# Mutational analysis of a minibinder against a barstar domain-containing protein

The target is a barstar (barnase inhibitor) domain-containing protein from Bacteroidales. Its binding site spans helix, loop and strand, and mixes charged side chains with hydrophobic ones.

Target sequence: MIDFYNEELGISFSLEYNEFDILKPIFDEFHRKTGLSIDEYGDTRLIIDNLSLIKNIAIDFGNQETYKNTRVLIQSFIRNLETITKGGYYFLVTGD

Starting minibinder, 63 residues: QLDPDLDDNDVNVLFIGTKVTVVVWDDDGSAREYTIEGDPAEADEPMTPERIAAYYRAAAAAQ

This is the structural model for those sequences.
Amino acid sequence: MIDFYNEELGISFSLEYNEFDILKPIFDEFHRKTGLSIDEYGDTRLIIDNLSLIKNIAIDFGNQETYKNTRVLIQSFIRNLETITKGGYYFLVTGD
Amino acid sequence: QLDPDLDDNDVNVLFIGTKVTVVVWDDDGSAREYTIEGDPAEADEPMTPERIAAYYRAAAAAQ
């Protein structure tokens, strides 16, 4: 399970590994733009602008016909990102 | 290389408008943040390890 934490606000959400795999094209594009890999077996430190970028990539992918069968998961992921980014600046993603 | 123990995920490089934000994560979880001028035309190019190192060095030199 991969957990996305806002430690400042004490809130988080999780992705199951199969959900992370389905969303992988979003994380691949994030990696292409930033060089950052979300480590599903370790920790990744992020700032709010990283999560805003991930959200914008997810919105763009969710608008494509190719992803219509995963759109509910993508929309849920976007809503979770919006919830944890209502405040704060530093974020932590933990795997395994 | 200014710090041979840094890996790519310890250095966060992000274009925000016309600027490049460079965040370096220390072992205790604290962050050092730098802002330098960037070229918006480069924002859509792949962020390779070589580019990360170049931005890190440019940010350190601007201190």
């Amino acid at each position: 399970m991969i957990d996305f934490y806002n430690e400042e606000l004490g809130i988080s959400f999780s992705l199951e590994y199969n959900e992370f795999d389905i969303l992988k094209p979003i994380f691949d594009e994030f990696h292409r733009k930033t060089g950052l890999s979300i480590d599903e077996y370790g920790d990744t430190r992020l700032i709010i602008d990283n999560l805003s970028l991930i959200k914008n990539i997810a919105i763009d992918f969710g608008n494509q016909e190719t992803y219509k069968n995963t759109r509910v998961l993508i929309q849920s992921f976007i809503r979770n990102l919006e919830t944890i980014t209502k405040g704060g600046y530093y974020f932590l993603v933990t795997g395994d | 290389q200014l710090d041979p123990d840094l890996d790519d995920n310890d250095v966060n490089v992000l274009f925000i408008g016309t600027k490049v934000t460079v965040v370096v994560w220390d072992d205790d979880g604290s962050a050092r943040e730098y802002t330098i001028e960037g070229d918006p035309a480069e924002a859509d190019e792949p962020m390779t390890p070589e580019r990360i190192a170049a931005y890190y060095r440019a940010a350190a030199a601007a201190q």

On the target, helical Arg32, Lys33 and Thr34 lead into a loop of Gly35, Leu36 and Ser37. A strand from Thr44 to Ile47, helical Asp49 and Asn50, and the aromatic pair Tyr89 and Tyr90 complete the site. The starting binder lays its first strand against target Asp49 and Asn50, its second against Ile47 and its third against the tyrosines, while its loops meet the stretch from Arg32 to Ser37.

Every structure and binding outcome described here comes from computation, not experiment. Each design is made from and compared with the baseline, the best design up to that point.

## 1. N12T and M47K

With N12T and M47K, predicted binding is essentially unchanged. In the binder's first strand, Thr12 trades the hydrogen bond to target Asn50 for one to the Thr34 backbone and rests against Leu36. In a binder loop, Lys47 keeps methionine's backbone bond to target Arg32 and its contact with Thr34, but touches Lys33 in place of Gly35. These exchanges may offset one another, and the starting design remains the baseline.

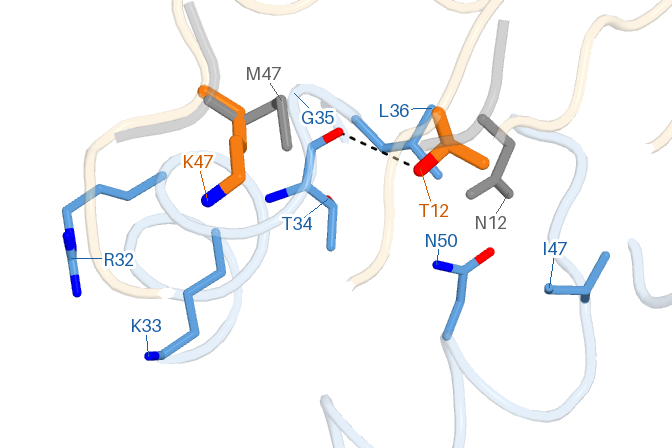
N12T and M47K near target Arg32, Thr34 and Asn50, with old side chains in gray, new ones in orange and target residues in blue. The close-ups each come from a single predicted structure, whose polar contacts are dashed; a bond that most other predictions lack is treated as absent in the text.

## 2. N12T and L14N

Combining N12T with L14N reduces predicted binding. Binder Asn12 and Leu14 originally meet target Asn50 and Asp49, respectively, but the variant cannot be placed reliably. Since Thr12 is tolerated in design 1, albeit with another partner, the loss of a nonpolar side chain at position 14 is the likelier cause.

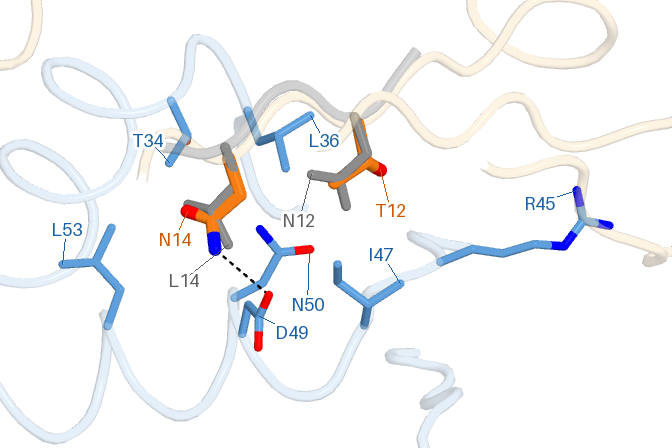
N12T and L14N beside target Thr34, Asp49 and Asn50.

## 3. N12L, V13E and E33L

The modelled interface deteriorates sharply with N12L, V13E and E33L. Leucine side chains cannot reproduce the hydrogen bonds from binder Asn12 to target Asn50 or from binder Glu33 to target Tyr89, and Glu13 puts a charge where valine grazes target Thr34. No dependable binding geometry emerges, and the three effects cannot be separated.

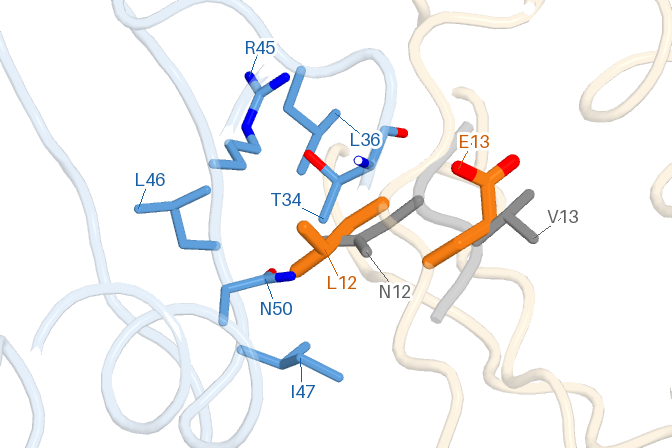
N12L and V13E, overlaid on the baseline pose, near target Thr34, Leu36 and Asn50.

## 4. D44N and M47R

The pair D44N and M47R is computed to be unfavorable. In the baseline, both binder loop residues hydrogen-bond to target Arg32, and Asp44 forms a salt bridge with target Lys33. The variant's placement is uncertain, but removing an acid and adding a base beside these two positive residues plausibly creates repulsion.

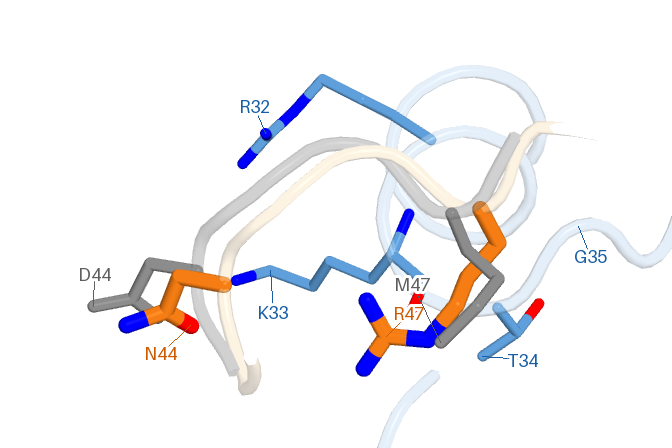
D44N and M47R alongside target Arg32 to Gly35.

## 5. I52K

Predicted binding is improved by I52K alone. Ile52, in the binder's helix, only brushes target Thr34 and Gly35, whereas lysine lies against Gly35 and hydrogen-bonds to its backbone. A long side chain ending in a donor appears well suited to reaching this loop. Binder Asn12 also gains contact with target Leu36, and Lys52 enters the baseline.

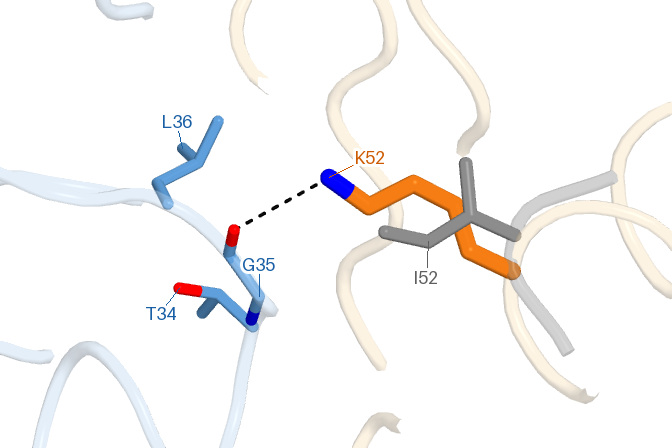
I52K with target Thr34, Gly35 and Leu36.

## 6. E45K and A58E

With E45K and A58E, the modelled interface improves. The contacts do not explain why: binder loop position 45 hardly reaches target Arg32 as either glutamate or lysine, and helical position 58 has no lasting contact before or after. Both mutations are carried forward, with their separate contributions unknown.

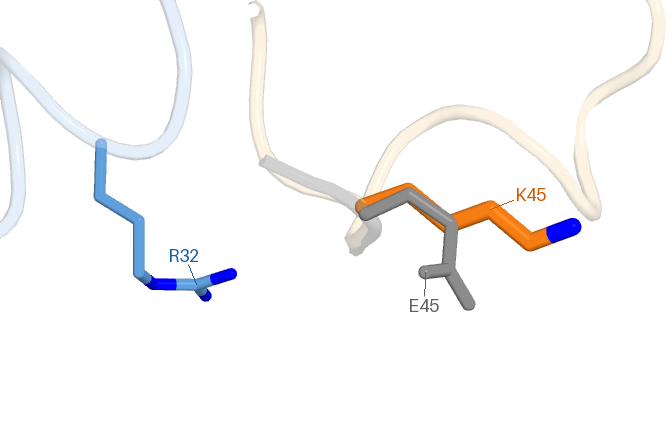
E45K near target Arg32.

## 7. V13A, L14F and A60R

The combination of V13A, L14F and A60R is computed to be favorable. Where binder Val13 only skims target Thr34, Ala13 forms a backbone-to-backbone hydrogen bond with it. Binder Phe14 retains leucine's packing against target Asp49 and extends it to Thr34. The smaller residue may let the first strand approach while the ring fills the adjoining space.

Helical position 60 stays clear of the target, and the salt bridge from binder Asp44 to target Lys33 is lost. All three mutations join the baseline as a group.

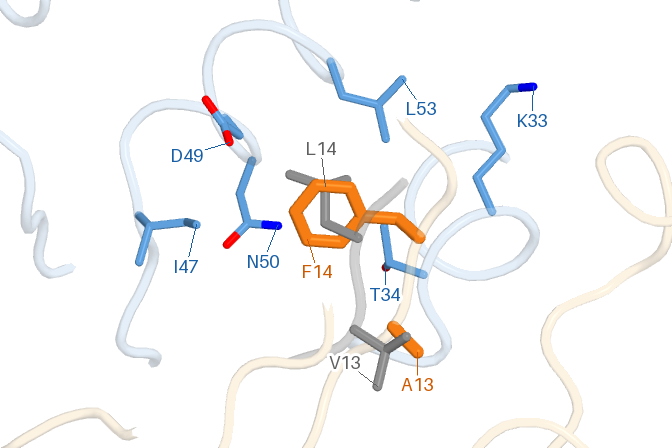
V13A and L14F with target Lys33, Thr34 and Asp49.

## 8. A13G, I16H and K45R

Predicted binding is greatly reduced by A13G, I16H and K45R. Binder Gly13 keeps the backbone bond to target Thr34, but Phe14 moves from Thr34 to target Ile47. His16 largely gives up isoleucine's contact with target Asp49, while Arg45 remains peripheral. A more flexible strand or poorer packing at position 16 could be responsible.

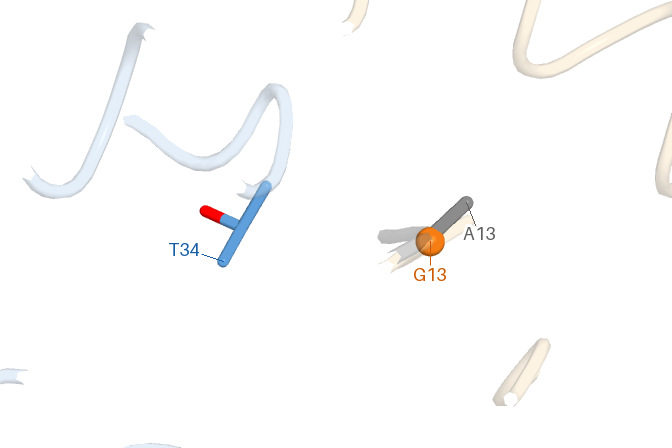
A13G beside target Thr34.

## 9. A13L

The single mutation A13L is computed to be strongly unfavorable. Binder position 13 loses its backbone bond to target Thr34, Phe14 leaves that same residue, and Ile16 separates from target Asp49. New contacts, including binder Phe14 with target Leu53, do not compensate. Leucine seems too bulky to let the strand sit closely.

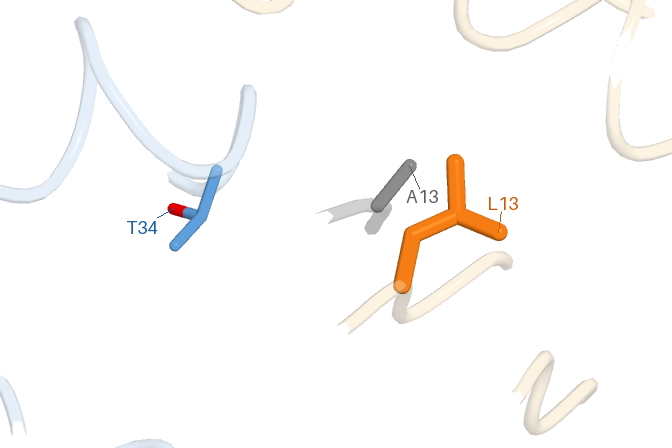
A13L next to target Thr34.

## 10. F14V

With F14V alone, the modelled interface deteriorates severely. Phenylalanine lies against target Thr34 and Asp49, whereas the shorter valine makes only glancing contacts. Binder Ala13 also loses its bond to Thr34, suggesting that the ring helps hold the strand in position. The salt bridge from binder Asp44 to target Lys33 returns, as in designs 8 and 9, without rescuing the design.

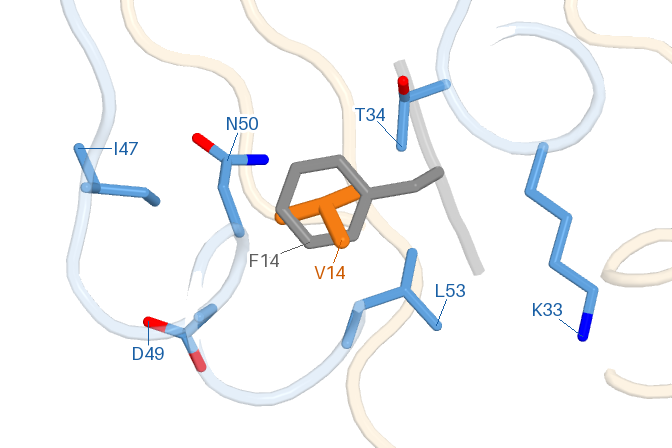
F14V among target Thr34, Ile47, Asp49, Asn50 and Leu53.

## 11. D8R, A13E and E33A

Together, D8R, A13E and E33A greatly reduce predicted binding. The complex cannot be modelled with confidence, so any explanation rests on the baseline. Glutamate may crowd the close approach to target Thr34, alanine lacks the group that bonds to target Tyr89, and arginine reverses a binder loop charge near target Gly35.

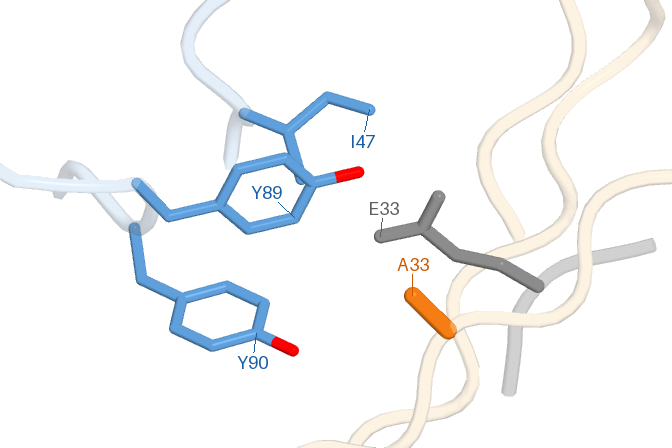
E33A with target Ile47, Tyr89 and Tyr90.

## 12. E33L and K52R

E33L with K52R is computed to be unfavorable. In the binder's third strand, Leu33 still touches target Tyr89 but no longer hydrogen-bonds to it. Binder Arg52 does the converse at target Gly35, keeping the bond and losing the packing. Binder Ala31 and Met47 also lose contact with target Tyr90 and Gly35, respectively. The losses apparently outweigh a new salt bridge from binder Asp10 to target Arg45.

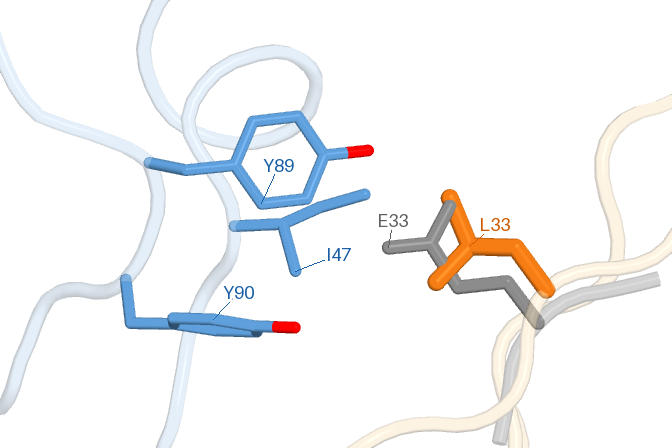
E33L near target Ile47, Tyr89 and Tyr90.

## 13. A13V, W25F and I36F

The modelled interface deteriorates markedly under A13V, W25F and I36F. Trp25, in the binder's second strand, covers target Arg45, Leu46, Ile47 and Tyr90 and hydrogen-bonds to the Arg45 backbone. Phenylalanine, smaller and without a ring NH, retains only the packing against Arg45 and Tyr90. Binder Val13 forfeits the bond to target Thr34, while position 36 stays outside the interface. Either set of losses could dominate.

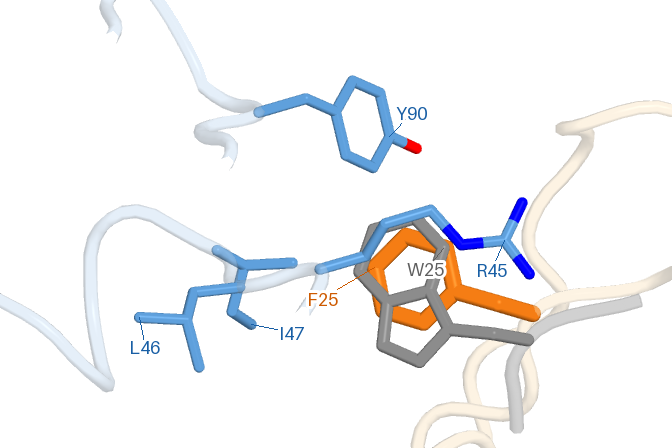
W25F against target Arg45, Leu46, Ile47 and Tyr90.

## 14. V11H and M47L

Introducing V11H and M47L leaves predicted binding much reduced. In the baseline, binder Val11 is at the fringe of target Gly35, and Met47 lies across Thr34 and Gly35. Branched leucine or the larger histidine may fit poorly here, but the variant yields no trustworthy pose to distinguish these possibilities.

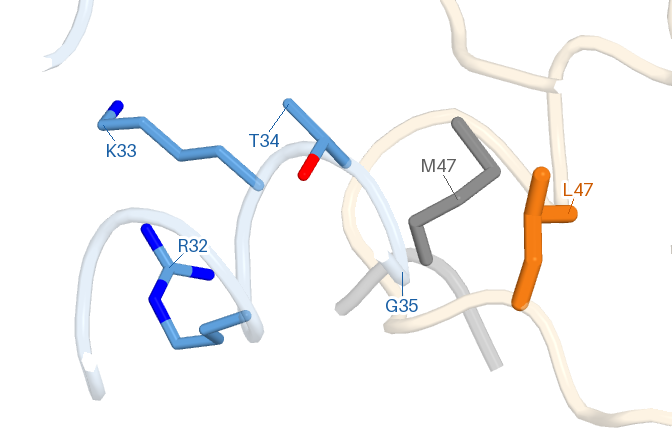
M47L beside target Arg32 to Gly35.

## 15. D8L and E33M

D8L and E33M are computed to be highly unfavorable together. Binder Met33 preserves packing against target Tyr89 without the hydrogen bond. The binder shifts, giving Phe14 additional neighbors but detaching Asn9 from target Leu36 and Ser37. Although binder Asp8 scarcely contacts the target, it may help shape the loop that presents Asn9.

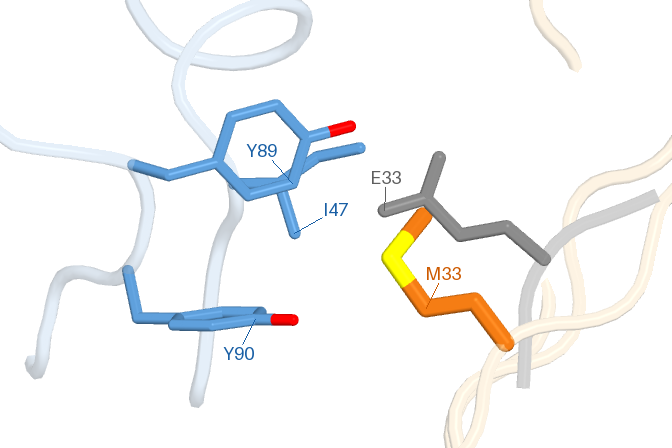
E33M alongside target Ile47, Tyr89 and Tyr90.

## 16. A13L and M47I

Predicted binding is sharply reduced when A13L accompanies M47I. Both binder positions supply backbone bonds in the baseline, to target Thr34 and Arg32 respectively, and the variant has no well-defined placement. Because A13L is very damaging on its own, the result says little about isoleucine at position 47.

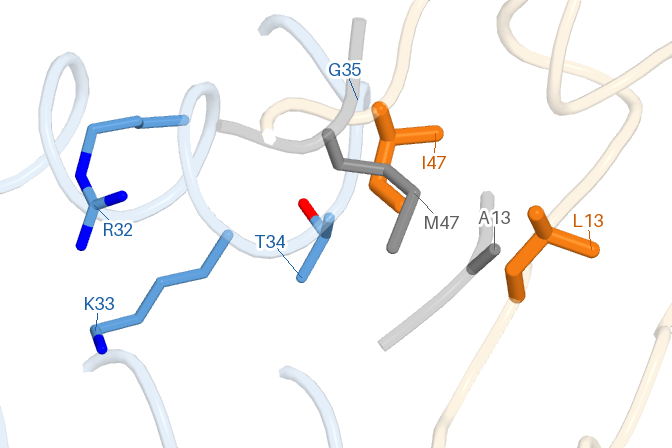
A13L and M47I with target Arg32 to Gly35.

## 17. D8T and K45E

With D8T and K45E, the modelled interface deteriorates substantially. Binder Thr8 loses aspartate's faint contact with target Gly35, and position 45 remains marginal to target Arg32. Binder Asn9 parts from target Leu36 and Ser37, as in design 15, supporting an indirect role for Asp8. Reversing the E45K mutation of design 6 may also contribute.

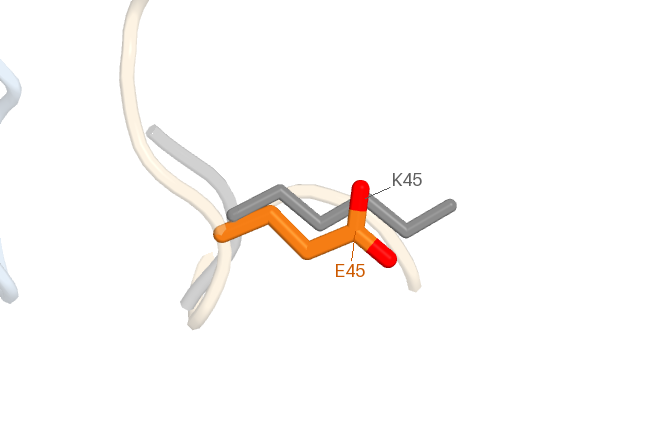
K45E with the baseline binder overlaid on the new pose and no target residue near enough to draw.

## 18. N12I, A13E and E33P

The set N12I, A13E and E33P is computed to be very unfavorable. The replaced binder residues hydrogen-bond to target Asn50, Thr34 and Tyr89, respectively. No reliable complex is obtained, but all three bonds are plausibly at risk, and proline may also distort the third strand.

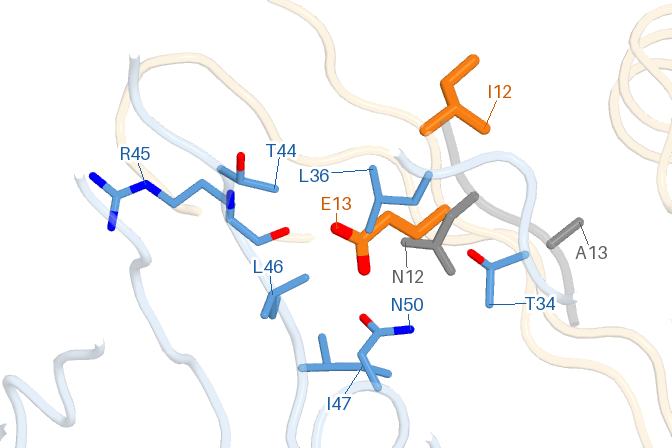
N12I and A13E, overlaid on the baseline pose, near target Thr34, Leu36 and Asn50.

## The resulting binder and the target's preferences

Design 7 is the best overall. It carries V13A, L14F, E45K, I52K, A58E and A60R, its interface is modelled with confidence, and its predicted binding is greatly improved over the start.

Final sequence: QLDPDLDDNDVNAFFIGTKVTVVVWDDDGSAREYTIEGDPAEADKPMTPERKAAYYREARAAQ

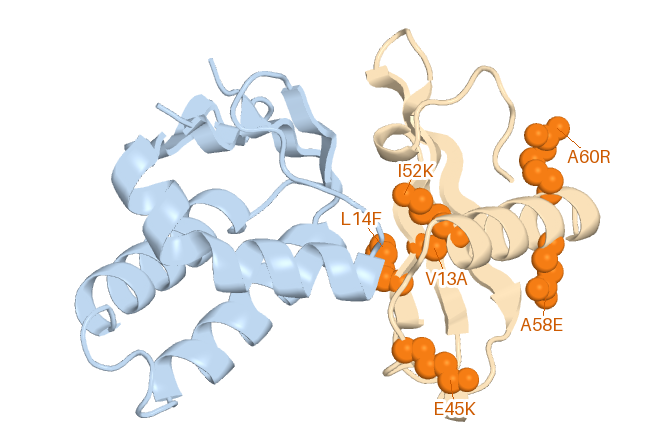
The final complex, with the target in pale blue, the binder in pale orange and side chains that differ from the start as orange spheres.

The predictions favor a first strand seated closely against target Thr34. Single mutations give the clearest evidence: alanine is preferred to leucine at binder position 13, and phenylalanine to valine at 14, suggesting a small residue followed by a large hydrophobic one. In the helix, lysine is preferred to isoleucine at 52, where it reaches the backbone of target Gly35.

Combined mutations support the remaining preferences less directly. The models favor tryptophan at binder position 25, across target Arg45 to Ile47 and Tyr90, and hydrogen-bonding side chains at Asn12 and Glu33, facing target Asn50 and Tyr89. They also favor retaining nonpolar Ile16 against target Asp49, flexible Met47 beside target Arg32 and Thr34, and Asp8 with Asn9 at the target's Leu36–Ser37 loop.

On these predictions, the changes to avoid are bulk or charge at binder position 13, smaller side chains at 14 and 25, nonpolar replacements at 33, and swapping Asp44 for a neutral residue while making position 47 basic. The salt bridge to target Lys33 itself appears dispensable when the first strand is well seated.